Mutations in a minibinder against a Robiginitalea biformata nuclease-like protein

The target was a predicted micrococcal nuclease-like protein from Robiginitalea biformata.

Target sequence: MVVGAEFNSQAKIEELTGRVVGITDGDTFTLLKHDSTTVKIRLASIDCPERKQAYSAKAKEFVSNAIFGKEVRVEIQSFDRYRRAIALVYYGRKCLNEELLKNGFAWHYKKYSKDARLQSMEDKARKLRRGLWADAHPVAPWNWRER

Starting minibinder: SEKEEKLKKLIAYLKLLIKKYKKAAKRLKNASDDDDKDEIEEDLDVLKQIYKYIIIMIKEIIEKLSQ

The predicted pose of the binder on its target:
Amino acid sequence: MVVGAEFNSQAKIEELTGRVVGITDGDTFTLLKHDSTTVKIRLASIDCPERKQAYSAKAKEFVSNAIFGKEVRVEIQSFDRYRRAIALVYYGRKCLNEELLKNGFAWHYKKYSKDARLQSMEDKARKLRRGLWADAHPVAPWNWRER
Amino acid sequence: SEKEEKLKKLIAYLKLLIKKYKKAAKRLKNASDDDDKDEIEEDLDVLKQIYKYIIIMIKEIIEKLSQ
């Protein structure tokens, strides 16, 4: 009988807590760790509007209001080639990655994530025309980058 | 003390931030492309944001040490 082991099934590389000291954009921020060193965090599984793209400033504002200057919990999945920690970020009882989807400030990045829950959150935001989904012709950030 | 050690680390970090800021400012001065300039300006804005917040943390530690 295996009970409880399923709650800790696969390792995330690392779990950190720290204070948010800088917001770069909707999906990237700087965390000050307890040892007074910093790490740049990139939100896993989602993609926010790019610079100069519609809703970029609103996504950044949402993230700033949610976490700037606050203690957050960060579950690191990997590091990218730019030394950013790819992570899920929690504040209070909320997951920032999920809140951005629910409020229409981010896209589920299906190239890197097959999570049906995240897709459902995006689908609901689209149906309710939240945030960027109020735009008649929203352009995904990965397509915007090709332009 | 623990507060004094944290203060030393934060001051060392401020010195690093100043170095990074000076480098980015020089890159901005030498940049010719508008997209490069915008990107560097965003980097400078983030560095200023971090710097200001770290200063607040340092002031709070100094205030507690004076009590």
């Amino acid at each position: 009988m295996v009970v409880g082991a399923e709650f800790n099934s696969q390792a995330k590389i690392e779990e950190l807590t720290g204070r948010v000291v800088g917001i770069t954009d909707g999906d990237t921020f700087t965390l000050l760790k307890h040892d007074s060193t910093t790490v740049k965090i990139r939100l896993a599984s989602i993609d926010c509007p790019e610079r100069k793209q519609a809703y970029s400033a609103k996504a950044k504002e949402f993230v700033s209001n949610a976490i700037f200057g606050k203690e957050v919990r960060v579950e690191i999945q990997s590091f990218d080639r730019y030394r950013r920690a790819i992570a899920l970020v929690y504040y209070g009882r909320k997951c920032l990655n999920e809140e951005l989807l629910k409020n229409g400030f981010a896209w589920h990045y299906k190239k890197y994530s097959k999570d049906a829950r995240l897709q459902s959150m995006e689908d609901k935001a689209r149906k309710l025309r939240r945030g960027l989904w109020a735009d008649a012709h929203p352009v995904a950030p990965w397509n915007w980058r090709e332009r | 003390s623990e507060k004094e050690e944290k203060l030393k680390k934060l001051i060392a970090y401020l010195k690093l931030l100043i170095k990074k800021y000076k480098k980015a400012a020089k890159r901005l001065k030498n940049a010719s492309d508008d997209d490069d300039k915008d990107e560097i300006e965003e980097d400078l804005d983030v560095l200023k944001q971090i710097y200001k917040y770290i200063i607040i943390m340092i002031k709070e530690i100094i205030e507690k040490l004076s009590q």

All structures and changes in binding described here were computed, and none was checked by experiment.

The first variant paired I50A with Y53D in the binder's second helix, and the predicted effect on binding was strongly unfavorable. I50 had rested on target V21 and T30. Y53 had covered target R19, V21, F68 and G69, hydrogen bonding to R19 and the G69 backbone. The variant could not be placed reliably, probably because so much nonpolar surface was gone, though neither mutation can be blamed alone.

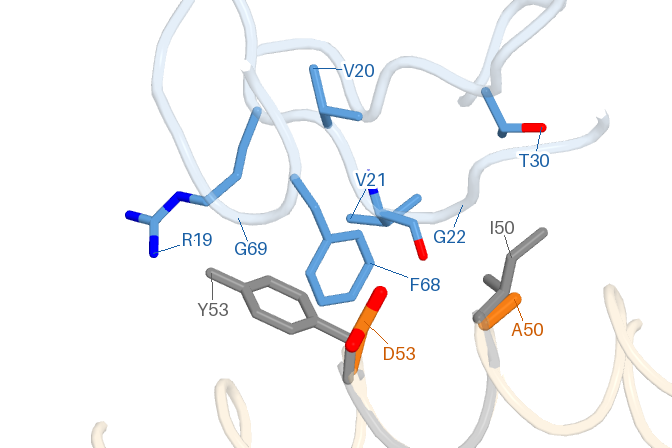
I50A and Y53D overlaid on the earlier pose near target R19, V21, T30 and F68, with old side chains gray, new ones orange and target residues blue. The close-ups each come from a single predicted structure, whose polar contacts are dashed; the text goes by what most predictions agree on, which may be fewer bonds.

L10F, in the first helix, sent predicted binding far below that of the current lead, still the starting design. The phenylalanine kept leucine's contact with target L32 and also reached S36. Elsewhere, however, binder Q49 lost target F68, Y53 lost its hydrogen bond to target G69, and M57 left target L32. The larger ring may have shifted the second helix out of position.

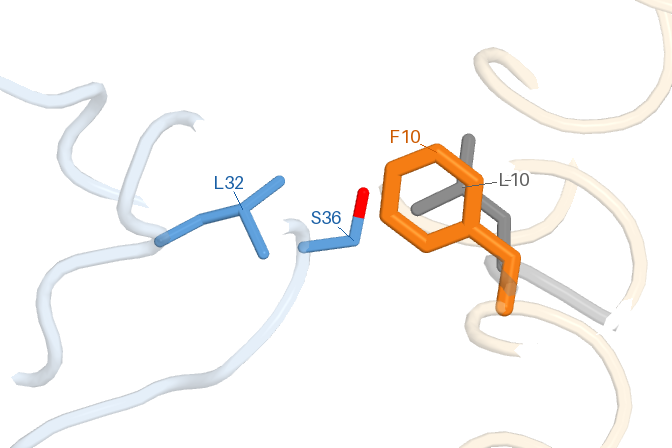
L10F beside target L32 and S36.

Q49F with Y53H made a binder predicted to be far inferior to the current lead. Q49 had lain against target G22 and F68 and hydrogen bonded to the I23 backbone, a bond that a phenylalanine side chain cannot make. Histidine also offered less nonpolar surface than tyrosine. No dependable complex emerged, and either mutation could have been responsible.

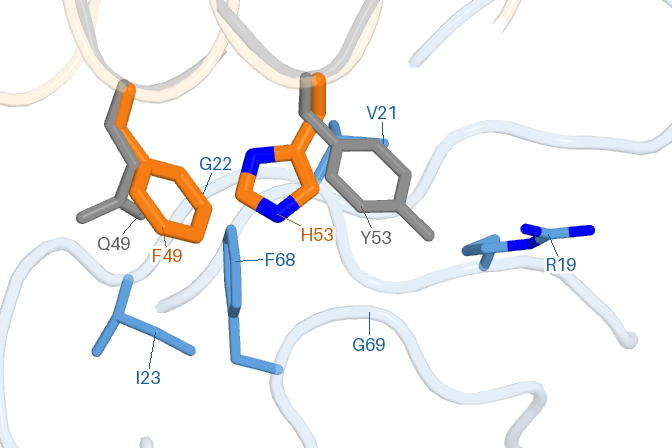
Q49F and Y53H superimposed on the earlier pose, with target R19, G22, I23 and F68.

I54V produced essentially unaltered binding in the prediction and was not kept. This second-helix isoleucine had only grazed target V21 and L32, and valine made no lasting contact, so there was apparently little to lose. Binder D45 gained a salt bridge to target K60, while Q49 slipped off target F68.

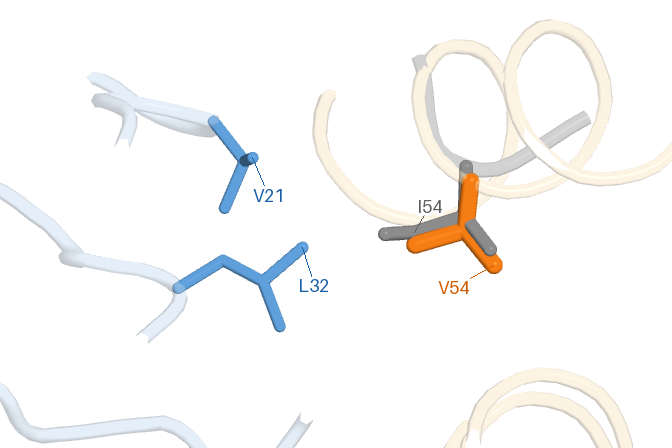
I54V near target V21 and L32.

K6N together with Q49E diminished predicted affinity sharply, leaving no well-defined bound arrangement. K6, in the first helix, had merely brushed target S36. Suspicion therefore fell on Q49E, since glutamate lacks the amide that could donate a hydrogen bond to the target's I23 backbone and would put a charge beside its F68. The two mutations were not separated, however.

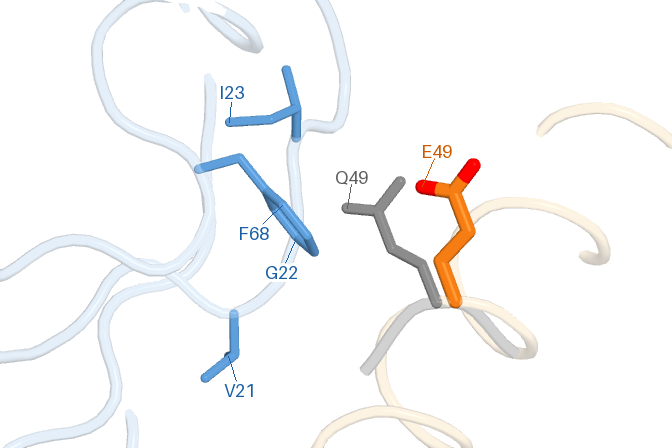
Q49E with target V21, G22, I23 and F68.

The computed effect of K9Y on binding was unfavorable. The first-helix lysine had leaned on target S36, which the tyrosine hardly reached. Binder D45 again gained target K60 and Q49 lost target F68, but the same exchange had been harmless with I54V, so the poorer fit at position 9 seemed the likelier cause.

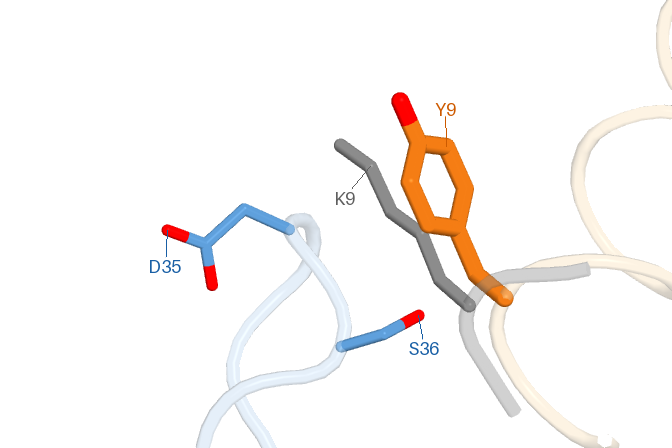
K9Y next to target D35 and S36.

With L10Q, predicted binding fell far below the current lead's. A polar amide replaced the leucine that had sat against target L32, and the binder no longer settled into a credible position. Taken with L10F, this suggested that the site needed both a nonpolar side chain and roughly leucine's size.

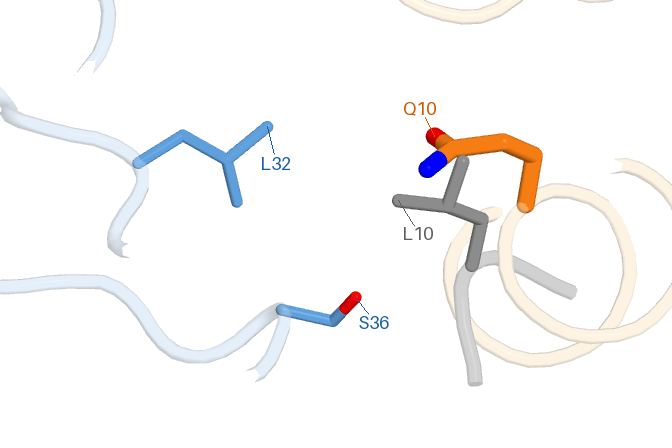
L10Q beside target L32 and S36.

Y53M made the binder far superior in predicted binding, and this variant became the current lead. Methionine gave up both of tyrosine's hydrogen bonds and its contact with target R19, yet stayed on V21, F68 and G69. Further along the helix, binder D38 came to rest against target R51, and E42 against target T24, although close to the like charge of target D25. A flexible nonpolar chain may have fitted this patch better than a rigid ring and let the whole helix settle.

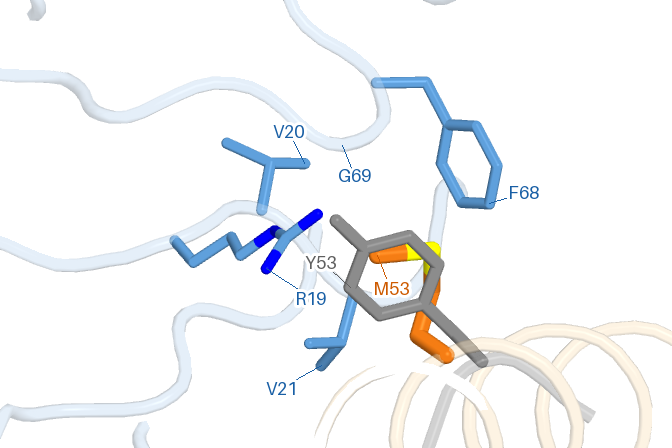
Y53M among target R19, V21, F68 and G69.

K9R produced about the same modelled binding as the current lead and was not carried forward. Arginine kept the contact with target S36, extended it to target D35 and hydrogen bonded to that residue's backbone. Binder D38 meanwhile lost its packing against target R51. The new contacts on this loop brought no evident net benefit.

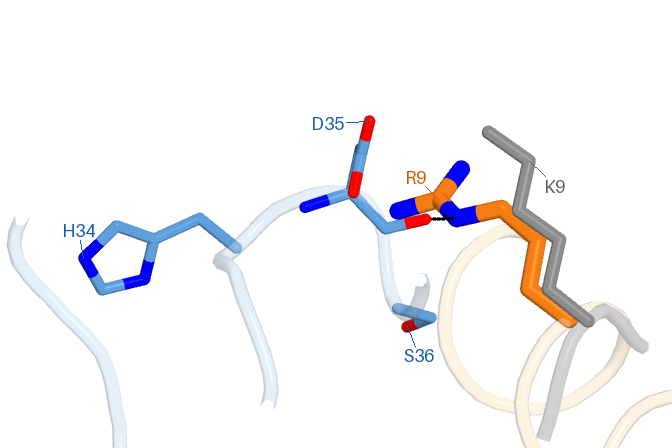
K9R alongside target H34, D35 and S36.

E39D was predicted to enhance affinity, and it joined Y53M in the current lead. The second-helix glutamate had made only glancing contact with target R51, whereas aspartate formed a salt bridge with it. Since the charge was unchanged, the gain probably came from geometry, with the shorter chain holding its carboxylate where the loop arginine could meet it.

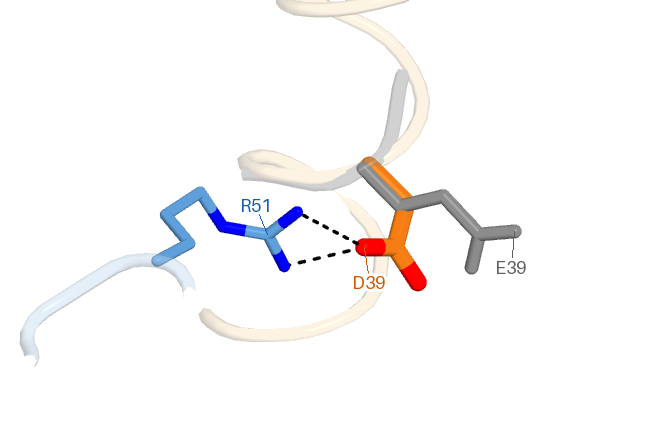
E39D and target R51.

For Q49I, the calculated effect on binding was severely unfavorable. In the current lead, the glutamine fitted against target G22, I23 and F68 and hydrogen bonded to the I23 backbone. With isoleucine, which is branched and has no polar group, no trustworthy complex was found. This single mutation showed that replacing Q49 could be enough to disrupt the modelled interface.

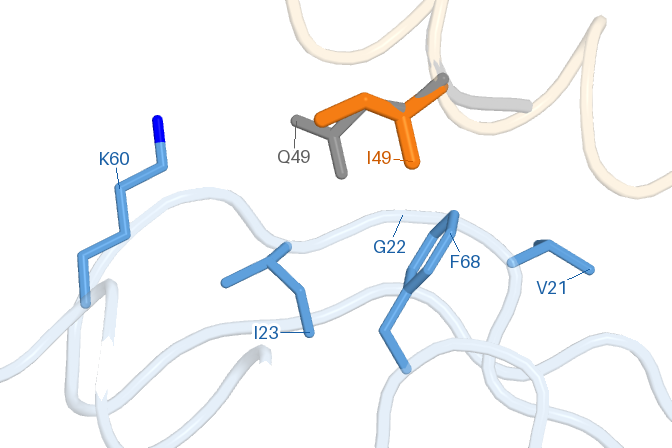
Q49I laid over the earlier pose, with target G22, I23, K60 and F68.

D38E with E42Q left predicted binding flat, and the current lead was retained. Binder D38 had formed a salt bridge with target K52, and the longer glutamate reached both R51 and K52. At binder position 42, glutamine lost the bridge to target R51, but stayed on T24, hydrogen bonded to its backbone and removed the like charge near D25. These gains and losses along the second helix may have cancelled.

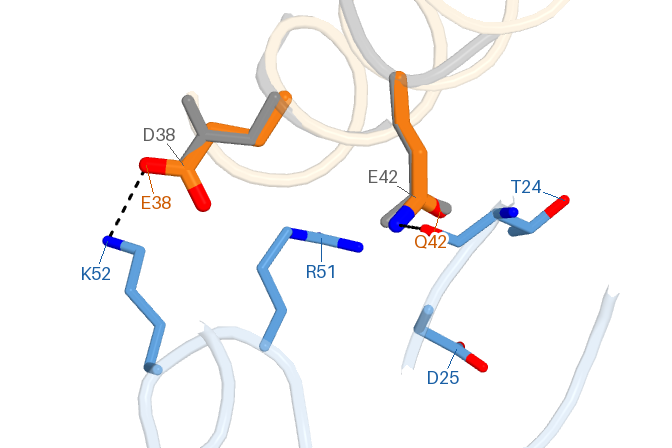
D38E and E42Q with target T24, D25, R51 and K52.

V46A made the binder far inferior to the current lead in expected affinity. The valine, midway along the second helix, had pressed against target T24, and alanine held no stable contact. Binder E42 also drew away from target T24 and D25, and the salt bridge that D45 by then made to target K60 broke. This small nonpolar contact seemed to support its neighbors.

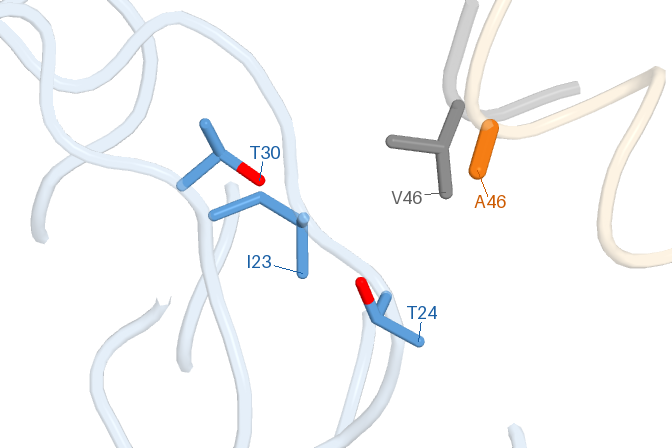
V46A facing target I23, T24 and T30.

I50M with I54A produced tighter predicted binding, and both mutations entered the current lead. Like the isoleucine before it, M50 lay on target V21 and T30 with a backbone-to-backbone hydrogen bond to V21. A54 gave up a marginal touch on target L32. In the first helix, Y13 gained target L32 while K9 left target S36. The side chains may have repacked more comfortably, but the contacts did not reveal which mutation helped.

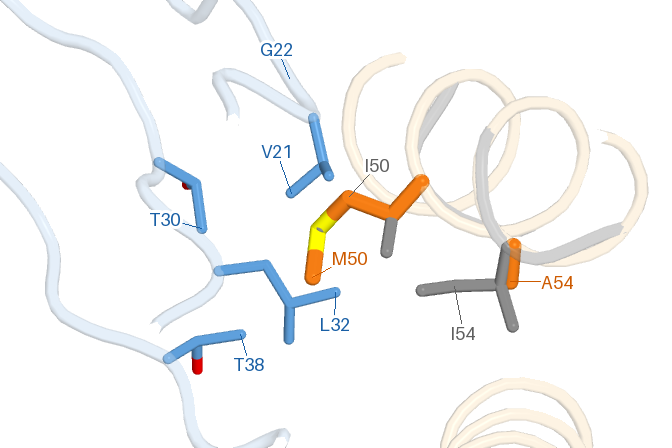
I50M and I54A near target V21, T30, L32 and T38.

Y13E combined with D38G appeared to diminish computed affinity. Y13 had spanned target L32 and T38, where glutamate found no persistent partner. Glycine at binder position 38 lost the salt bridge to target K52 and only skimmed R51, and it may also have loosened the helix. Either mutation, or both, could have caused the decline.

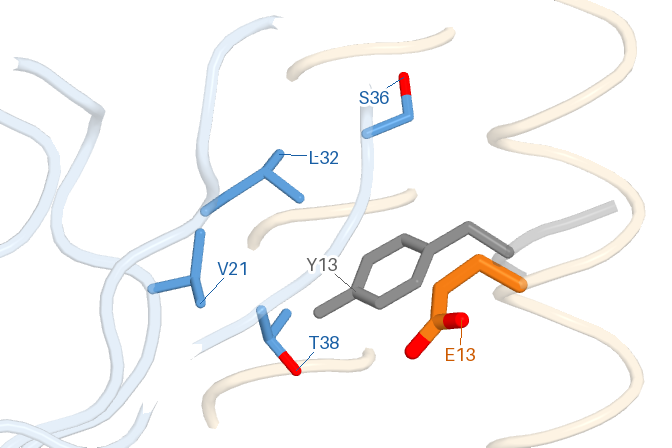
Y13E with target V21, L32, S36 and T38.

The predicted effect of Y13Q on binding was unfavorable. Glutamine hydrogen bonded to the backbone of target S36 but abandoned the ring's contacts with L32 and T38, while binder D38 gained packing against target R51. These additions apparently did not make up for the lost aromatic surface, and tyrosine stayed.

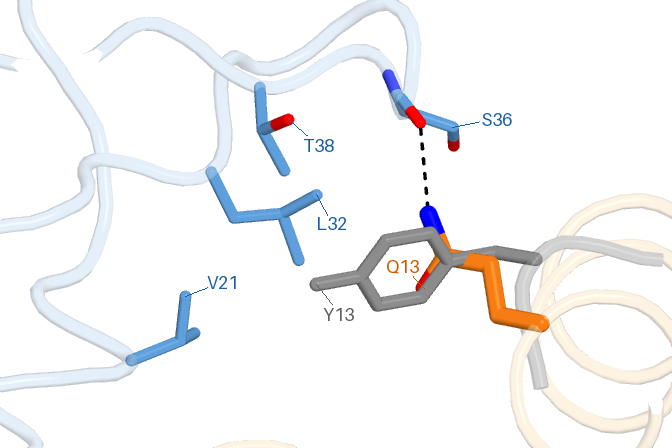
Y13Q with target V21, L32, S36 and T38.

The best design overall carried E39D, I50M, Y53M and I54A. Its interface was modelled with confidence, and it was predicted to bind far better than the starting design.

Final sequence: SEKEEKLKKLIAYLKLLIKKYKKAAKRLKNASDDDDKDDIEEDLDVLKQMYKMAIIMIKEIIEKLSQ

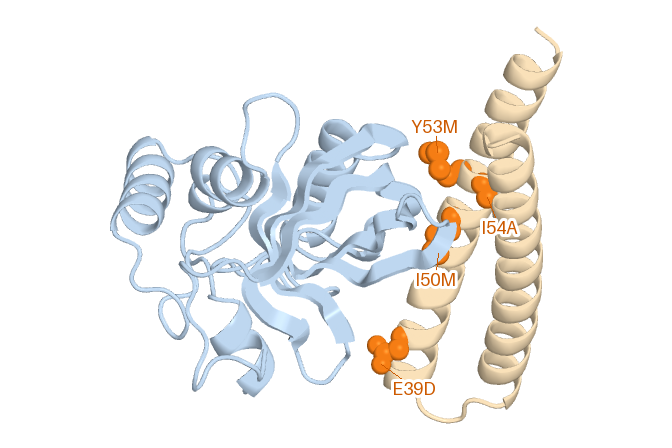
The final complex, with the target pale blue, the binder pale orange and side chains that differ from the start as orange spheres.

The predictions favored a binder that laid its second helix along the target strand from R19 to D25, with nonpolar side chains at the center. These were valine at 46 against target T24, methionine at 50 on target V21 and T30 (tested only alongside alanine at 54), and methionine at 57 on target R19 and L32. Methionine at 53, on target V21, F68 and G69, gave the largest gain. Within this patch, position 49 favored glutamine, with its hydrogen bond to the target's I23 backbone.

Around the center, acidic binder residues met basic target residues: D38 with K52, D39 and E42 with R51, D45 with K60, and E60 with R19. Aspartate was preferred to glutamate at 39, while 38 and 42 tolerated a paired conservative change. On the first helix, the predictions favored leucine at 10, tyrosine at 13, and lysine or arginine over tyrosine at 9. They argued against shrinking V46, replacing Q49, making position 10 bulkier or polar, or trading the ring at 13 for a smaller polar side chain. Aspartate and histidine at 53 also appeared only in poorly faring variants, though neither was tested alone.